# A nanobody against a PilZ domain-containing protein

The target is a PilZ domain-containing protein from an unclassified member of the Elusimicrobiota, and the sequence used here may be just one domain of it. The binding site combines a stretch of β-strands, carrying several acidic side chains, with neighbouring helices that offer hydrophobic ones.

Target sequence: MSERLYDSYERKYKRASTAILLDMAPVDSLTRKSRGCIVDLSLGGMAVESETDYKMDREILLSINLPIRITGKIVRKEWNTQENLYNYGIEYTKISFFDKLRLKKYVKTLIKLLTGARS

Starting nanobody: EVQLVESGGGLVQAGGSLRLSCAASGFTSRIGLMTWYRQAPGKEREWVAAIFGDITSTYADSVKGRFTISRDNSKNTVYLQMNSLKPEDTAVYYCNVIRFRFGGPPQDYWGQGTQVTVSS

Backbone model:
Amino acid sequence: MSERLYDSYERKYKRASTAILLDMAPVDSLTRKSRGCIVDLSLGGMAVESETDYKMDREILLSINLPIRITGKIVRKEWNTQENLYNYGIEYTKISFFDKLRLKKYVKTLIKLLTGARS
Amino acid sequence: EVQLVESGGGLVQAGGSLRLSCAASGFTSRIGLMTWYRQAPGKEREWVAAIFGDITSTYADSVKGRFTISRDNSKNTVYLQMNSLKPEDTAVYYCNVIRFRFGGPPQDYWGQGTQVTVSS
Repeated sequence: MSERLYDSYERKYKRASTAILLDMAPVDSLTRKSRGCIVDLSLGGMAVESETDYKMDREILLSINLPIRITGKIVRKEWNTQENLYNYGIEYTKISFFDKLRLKKYVKTLIKLLTGARS
Repeated sequence: EVQLVESGGGLVQAGGSLRLSCAASGFTSRIGLMTWYRQAPGKEREWVAAIFGDITSTYADSVKGRFTISRDNSKNTVYLQMNSLKPEDTAVYYCNVIRFRFGGPPQDYWGQGTQVTVSS
């Protein structure tokens, strides 16, 4: 009984954690790849946590677990001493209309996974 | 210290409206997923509505068309506008926040709840 519930909860959490992982690379230095976590989203940008130090105004290629490619510019940078992570605000500089629609669908799926709102 | 404080509950006649608020404080970054749940006496807690950023919102079938979730990012506050209220909507309404973070599991926070009572 408890094993079955535990497995379902862990599976959902692992899928949600993977879904918010972000691959990042400066557009002018693709060998400097890094990982981040999407902590908030809007139609114009995102908020990201990362261990990697990026300069303000740097343009970053952003990838998630979907066939979407987004380029954005770092417009806010803060160091969080409690968590030893950078908090970035990123404004999109290149995102297609269809990629915006895919992002909306992606977020709906994430909400369903985390809240248990499934059919 | 992270806190979620719900407000706006009360007693209302069927067909009436209420607006719930959930104010989030103590977060060092933006909060991502904000959700309303409710629990009626003797029933399990059920999901009502959720919003992620300002991109999308979703609703339980029982409240679609009557309830609207919205968010004010400048105040870290989420709202639930409840219209055409029915006695079946009577419950304690809880605010939930899931904060995503790098290098660890999402953090899960709950408020203490606000009572909504709909009389016939």

All structures and binding effects here are computed, and only experiments could confirm them. Numbering runs sequentially along each chain, without an antibody scheme.

At the start, the nanobody's CDR1 and CDR2 loops follow the target strand from Val39 to Ser42, and CDR2 also leans on the target helix bearing Val107 and Ile111. CDR3 reaches toward the target's Ile20, Cys37 and Glu49. Each round mutates the best design so far and is compared with it.

## The loops along the target strand

Round 1 combines G53I in CDR2 with F102E in CDR3, and is predicted to bind far worse. The binder's Gly53 originally sits beside the target's Asp40 and Leu41, while its Phe102 lies across target residues Arg35 to Cys37, Glu49, Glu51 and Leu85. The variant cannot be placed reliably, so its contacts are unknown. Isoleucine may crowd the strand and glutamate may be repelled by the nearby acids, but the two effects cannot be separated.

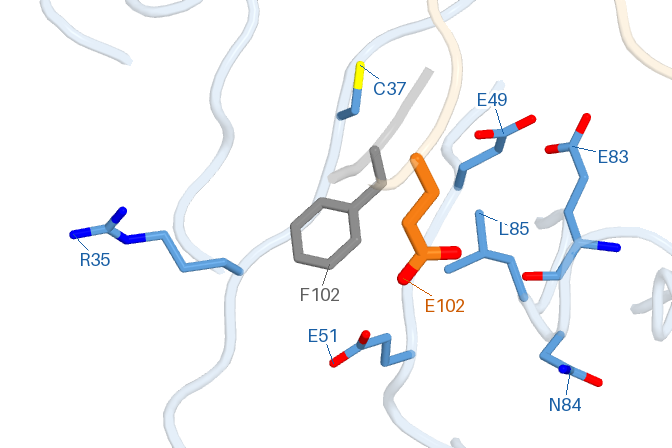
F102E, with the variant laid onto the earlier pose near target Arg35, Glu49 and Glu51; the old side chain is gray, the new one orange and target residues blue. The close-ups each come from a single predicted structure, whose polar contacts are dashed; some don't hold up in repeat predictions, and the text doesn't count them.

Round 2 makes G32D in CDR1, and the modelled interface deteriorates. The glycine forms a backbone hydrogen bond with the target's Val39, whereas aspartate only rests against that residue. The binder's Arg99 also loses its salt bridge to the target's Glu49. A side chain here may leave the loop too little room.

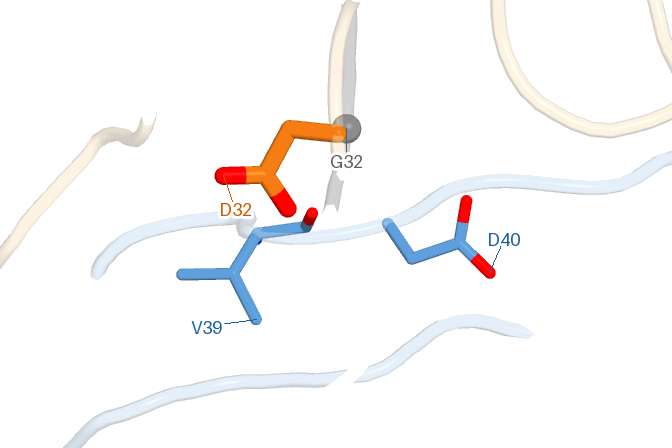
G32D beside target Val39 and Asp40.

In round 3, P106A in CDR3 leaves predicted binding about the same and is not kept. Proline contacts the target's Tyr13, while alanine only grazes its Ser17. The backbone bond from binder Gly32 to target Val39 also disappears, so neither contact seems essential.

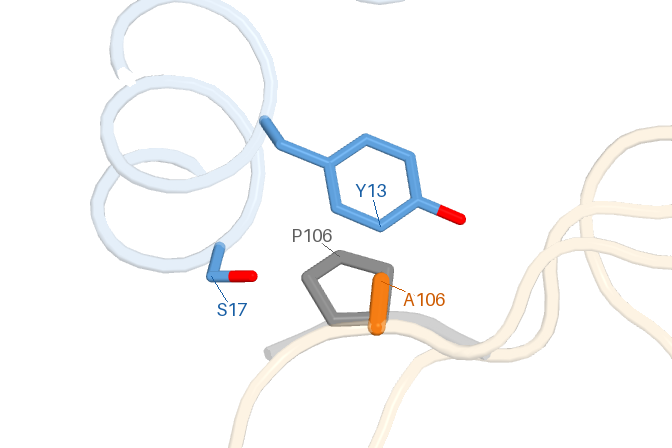
P106A near target Tyr13 and Ser17.

Round 4 pairs G53L with R99L and comes out behind in the prediction. The binder's Leu53 touches target residues Asp40 to Ser42, but its neighbour Asp54 loses a backbone bond to the target's Leu41. Leucine at binder position 99 gives up the salt bridges to target Glu49 and Glu83 and finds no lasting partner. Either mutation could be responsible.

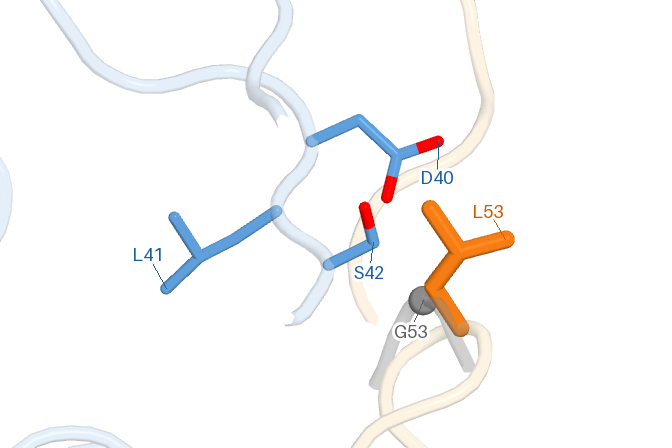
G53L against target Asp40, Leu41 and Ser42.

G32H, in round 5, is expected to hurt binding. Like aspartate, histidine trades the backbone bond to the target's Val39 for simple contact, and the binder's framework Arg71 loses its salt bridge to the target's Asp40. Similar results from such different side chains suggest a problem of space or backbone shape more than of charge.

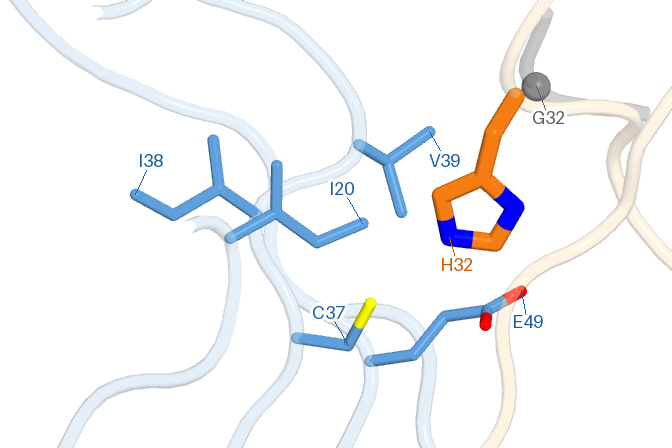
G32H near target Ile38 and Val39, with the old binder laid onto the new pose.

## The helical face and the surrounding loops

Round 6 introduces I31L in CDR1 and T56I in CDR2, which together are predicted to boost binding. The binder's residue 31 goes from marginal contact with the strand to none that persists. At binder position 56, threonine meets the target's Val107 and Lys108, and isoleucine extends that reach to Lys104 and Ile111. A nonpolar side chain suits these hydrophobic residues and lysine stems, making T56I the likelier contributor, though it is not tested alone. Both mutations are carried forward.

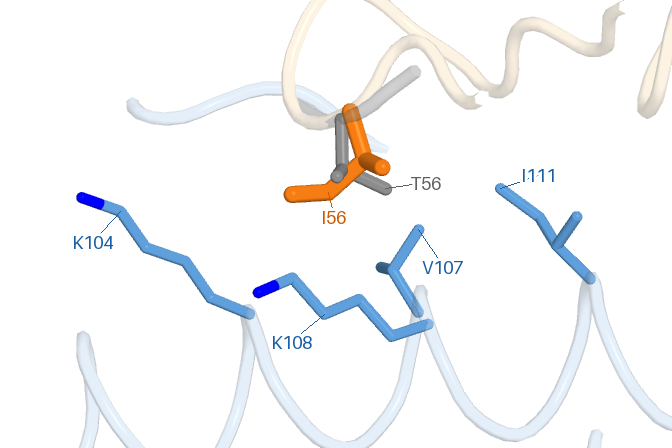
T56I against target Lys104, Val107, Lys108 and Ile111.

With G53Y and I56A in round 7, the design is predicted to bind worse. The binder's Tyr53 replaces glycine's backbone bond to target Asp40 with a bond to the backbone of target Val39, and the adjacent Phe52 loses touch with the strand. Alanine at binder position 56 retains only the target's Lys108. Crowding at the strand and thinner coverage of the helix are both plausible costs.

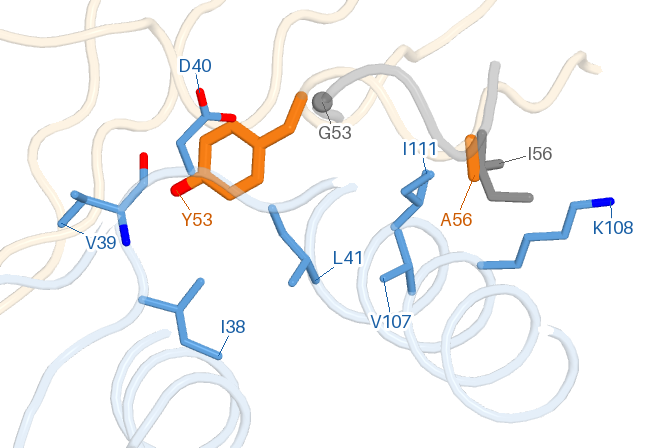
I56A and G53Y, with target Val39, Asp40, Leu41, Val107, Lys108 and Ile111.

Round 8 tries G32M with P106V, and the pair is predicted to diminish binding. Valine preserves proline's contact with the target's Tyr13. Methionine spreads over target residues Ile38 to Asp40, but the binder's Phe52 and Gly53 both lose their hold on Asp40. The earlier results at position 32 cast suspicion on methionine, without isolating it.

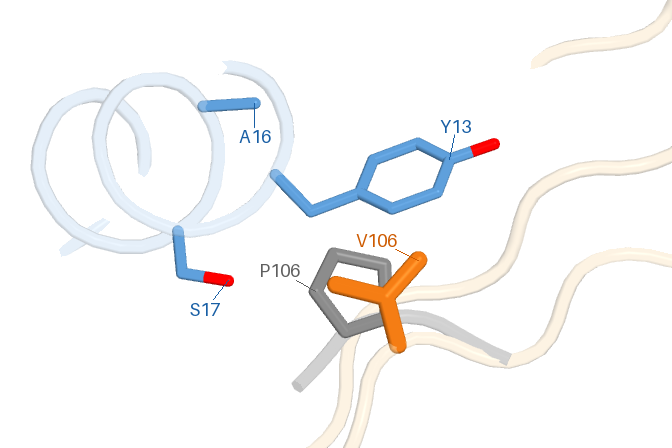
P106V beside target Tyr13, Ala16 and Ser17.

Round 9 brings S29N in CDR1 and F100W in CDR3, with little change in the prediction, and neither is kept. The binder's residue 29 stays peripheral. Its Phe100 contacts the target's Ile20, Leu110 and Leu114; tryptophan gives up Leu110, adds Thr18 and Ala19, and hydrogen-bonds to the Thr18 backbone. The larger ring seems to be accommodated without a net benefit.

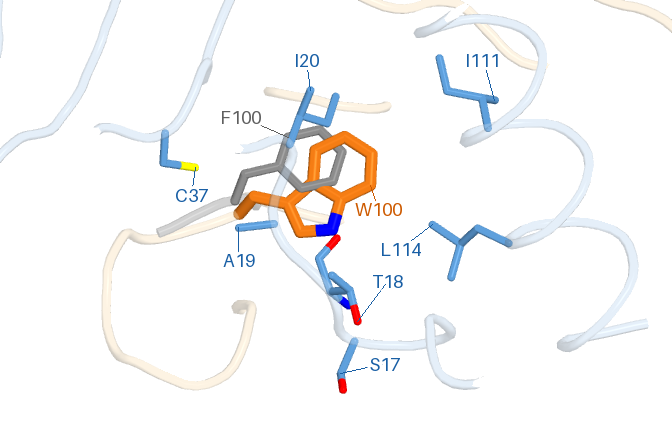
F100W among target Thr18, Ala19, Ile20 and Leu114.

## CDR3 and the hydrophobic patch

R99Q in round 10 makes no appreciable difference to predicted binding, so arginine stays. Glutamine abandons the salt bridges to the target's Glu49 and Glu83 and forms nothing stable instead. Such bridges can be worth little when water competes for the charges. This also hints that G53L caused the decline in round 4, although leucine and glutamine need not behave alike at position 99.

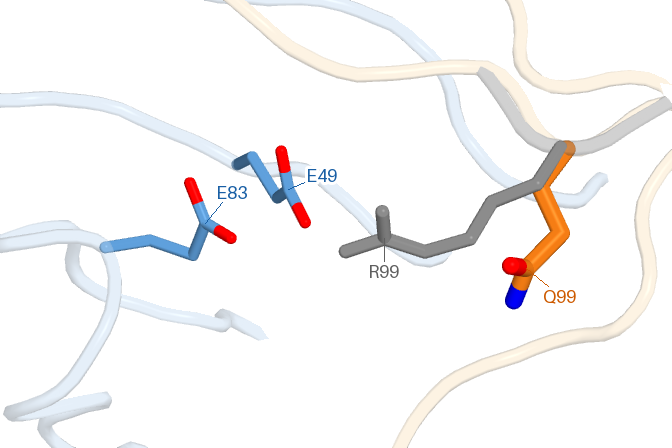
R99Q near target Glu49 and Glu83.

Round 11 reverses a CDR3 charge with R101D, which is expected to hurt. Arginine only brushes the target's Ile20, Cys37 and Glu49, and aspartate only brushes its Ser17. Farther away, the binder's Gly53 and Arg71 lose their bonds to the target's Asp40. The local contacts do not explain the result, though an acid may be unwelcome near this acidic surface.

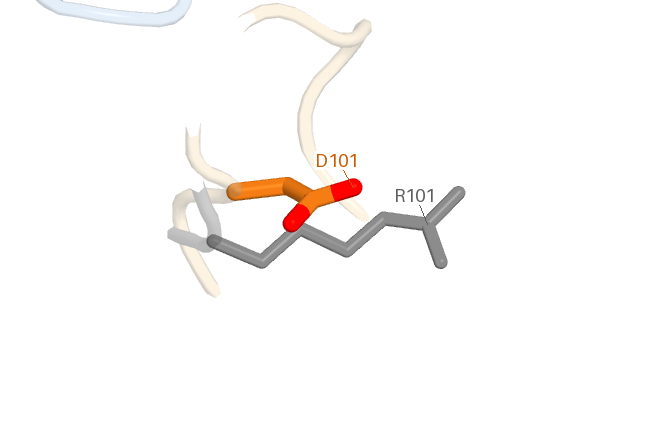
R101D, with the old binder laid onto the new pose and no target residue close enough to be drawn.

In round 12, L33W in CDR1 comes out behind in the prediction. Leucine sits against the target's Ile111 and Leu114, and tryptophan keeps both while adding Thr115. The extra contact does not pay off, perhaps because the bulky ring shifts the nanobody against the helix.

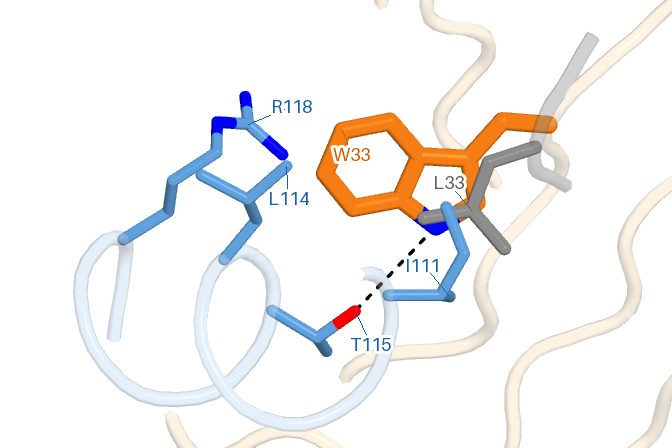
L33W against target Ile111, Leu114 and Thr115.

Round 13 combines T28P in CDR1 with F100W; predicted binding holds roughly level, and neither is adopted. Threonine and proline both remain at the fringe, near the target's Asn80. Tryptophan again keeps the target's Ile20 and Leu114, this time adding Ala19 and Cys37. As in round 9, the binder's Pro106 leaves the target's Tyr13, so contacts appear to be exchanged more than gained.

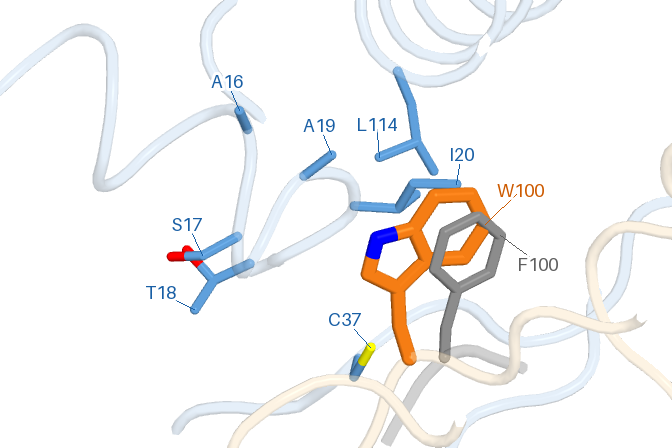
F100W with target Ala19, Ile20, Cys37 and Leu114.

I55Q in CDR2, tested in round 14, is about neutral in the prediction and is not retained. Isoleucine touches target residues Leu41 to Leu43, Leu103, Lys104 and Val107, whereas glutamine keeps only Leu43. Despite its broad contact, this position apparently need not be hydrophobic.

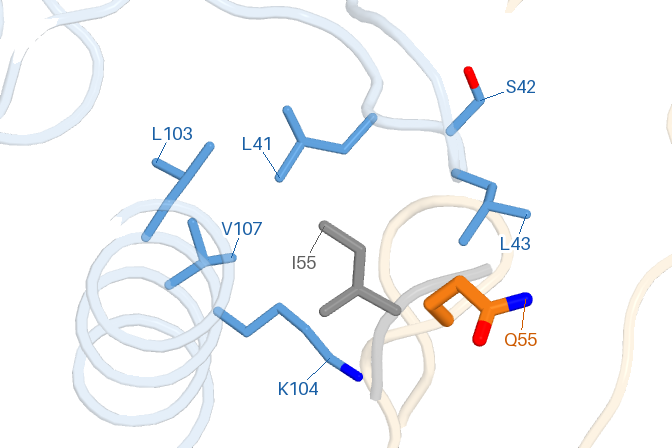
I55Q near target Leu41, Leu43, Lys104 and Val107.

Round 15 makes R101Y and is predicted to bind worse. Tyrosine, like arginine, hardly reaches the target's Cys37 and Glu49, and the binder's Arg30 loses a salt bridge to the target's Asp40. Again the local contacts offer no clear explanation. Both replacements at 101 remove a positive charge, so longer-range attraction or an effect on loop shape may be involved.

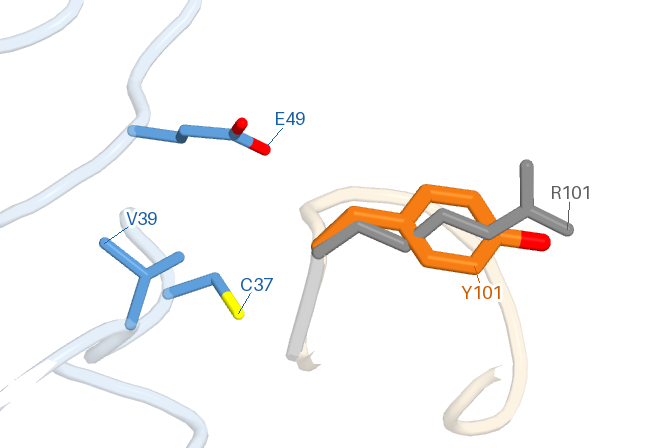
R101Y near target Cys37, Val39 and Glu49.

## The region around target Asp40

Round 16 tests G53L alone, and the modelled interface deteriorates sharply. Glycine's backbone bond to the target's Asp40 gives way to a leucine contact with Leu41. The binder also loses the Asp54 backbone bond to target Leu41 and the Arg71 salt bridge to target Asp40. Glycine probably lets CDR2 lie close to the strand, which fits the predicted declines in all the variants carrying a large side chain here.

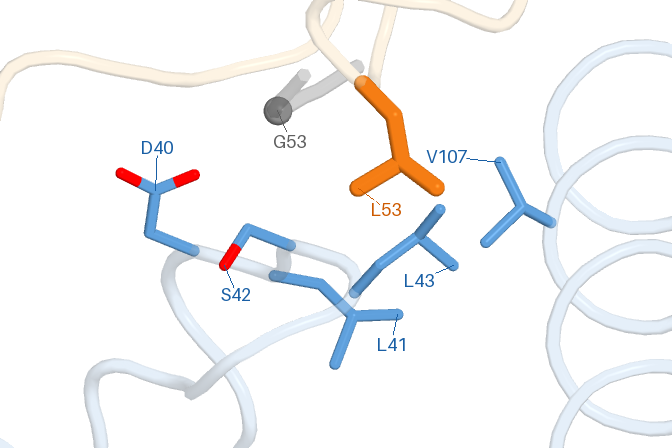
G53L beside target Asp40, Leu41 and Ser42.

With F52M in CDR2, round 17 is predicted to bind better, and the mutation is carried forward. Methionine touches the same target residues as phenylalanine: Asp40, Leu41, Val107, Leu110 and Ile111. The contacts therefore do not explain the gain, although a flexible chain may fit between strand and helix more easily than a rigid ring. The binder's Arg30 loses its salt bridge to target Asp40 here too, so that bridge seems dispensable.

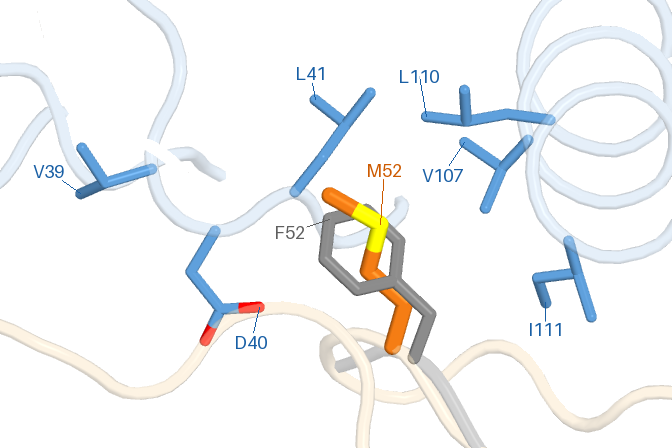
F52M among target Asp40, Leu41, Val107, Leu110 and Ile111.

Round 18 joins I55D to F102L; the modelled interface improves, and both are kept. The binder's Asp55 leaves the target's Lys104 and Val107 but hydrogen-bonds to the backbone of its Leu43, while binder Gly53 gains a backbone bond to target Leu41. The binder's Leu102 covers less than phenylalanine did, retaining target Gly36, Cys37 and Leu85 and the backbone bond to Glu49. Closer pairing of CDR2 with the strand is a plausible reason, but neither mutation can be credited alone.

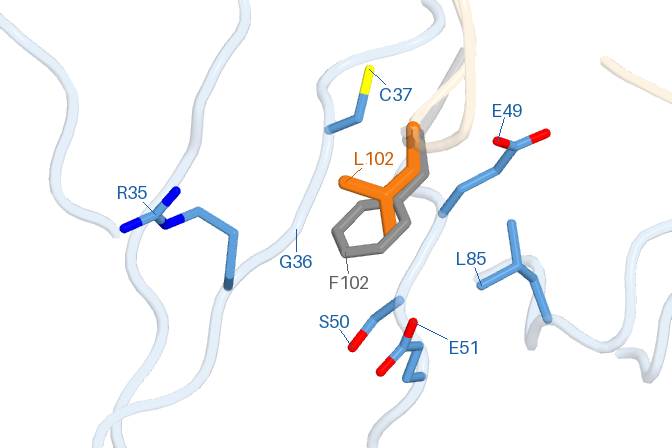
F102L near target Gly36, Cys37, Glu49 and Leu85.

In round 19, R30K and G32K in CDR1 are predicted to diminish binding greatly. The binder's Arg30 contacts the target's Asp40 and Ala47, despite lying near its like-charged Arg76, and lysine holds neither contact. The binder's Lys32 gains a backbone bond to target Asp40. The mutations are not separated, but the result matches the other replacements of Gly32.

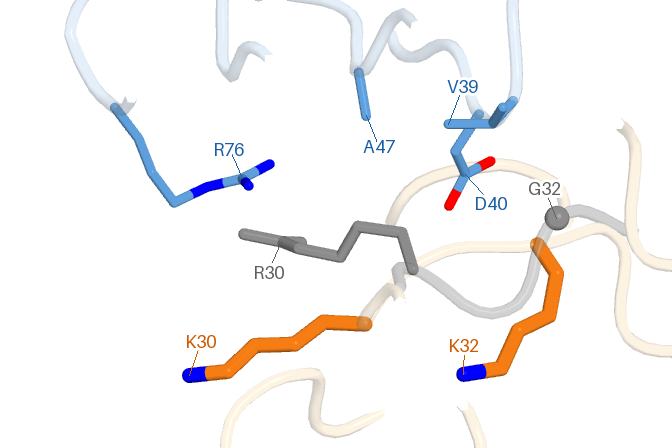
R30K and G32K near target Val39, Asp40, Ala47 and Arg76.

## What the target favors

The best design overall comes from round 18 and carries I31L, F52M, I55D, T56I and F102L. It is predicted to bind far better than the starting nanobody, with a confidently modelled interface.

Final nanobody: EVQLVESGGGLVQAGGSLRLSCAASGFTSRLGLMTWYRQAPGKEREWVAAIMGDDISTYADSVKGRFTISRDNSKNTVYLQMNSLKPEDTAVYYCNVIRFRLGGPPQDYWGQGTQVTVSS

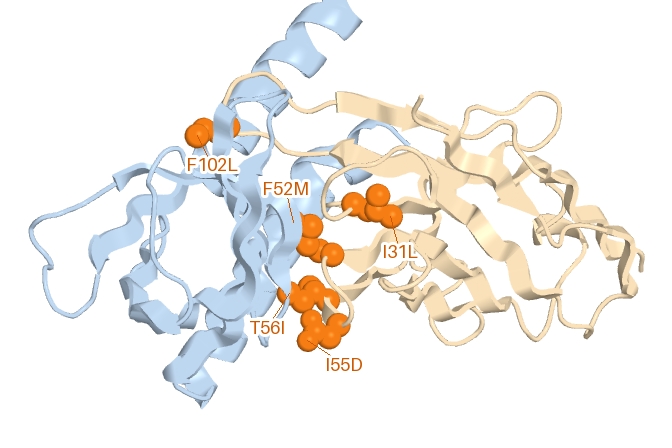
The whole final complex, with the target pale blue, the binder pale orange and side chains that differ from the start as orange spheres.

The predictions favor a binder that lies close along the target from Asp40 to Leu43. Binder Gly53 supplies backbone hydrogen bonds, Arg71 pairs with target Asp40, and Asp55, at a position that tolerates polar residues, bonds to the backbone of target Leu43.

Around that stretch, they favor medium-sized hydrophobic side chains: binder Met52 and Ile56 at target Val107, Leu33 at target Ile111 and Leu114, and Leu102 at target Cys37 and Leu85. Of these, only methionine's advantage is shown by a single mutation. An aromatic at binder position 100 covers target Ile20 and Leu114, with no evident gain from tryptophan. The binder's Arg99 and Pro106 appear replaceable, while Arg101 is best retained despite its sparse contacts.

Above all, the predictions argue against replacing the binder's Gly32 or Gly53 with larger residues, and against tryptophan at position 33. On this target, a bigger side chain that touches more residues often lowers predicted binding.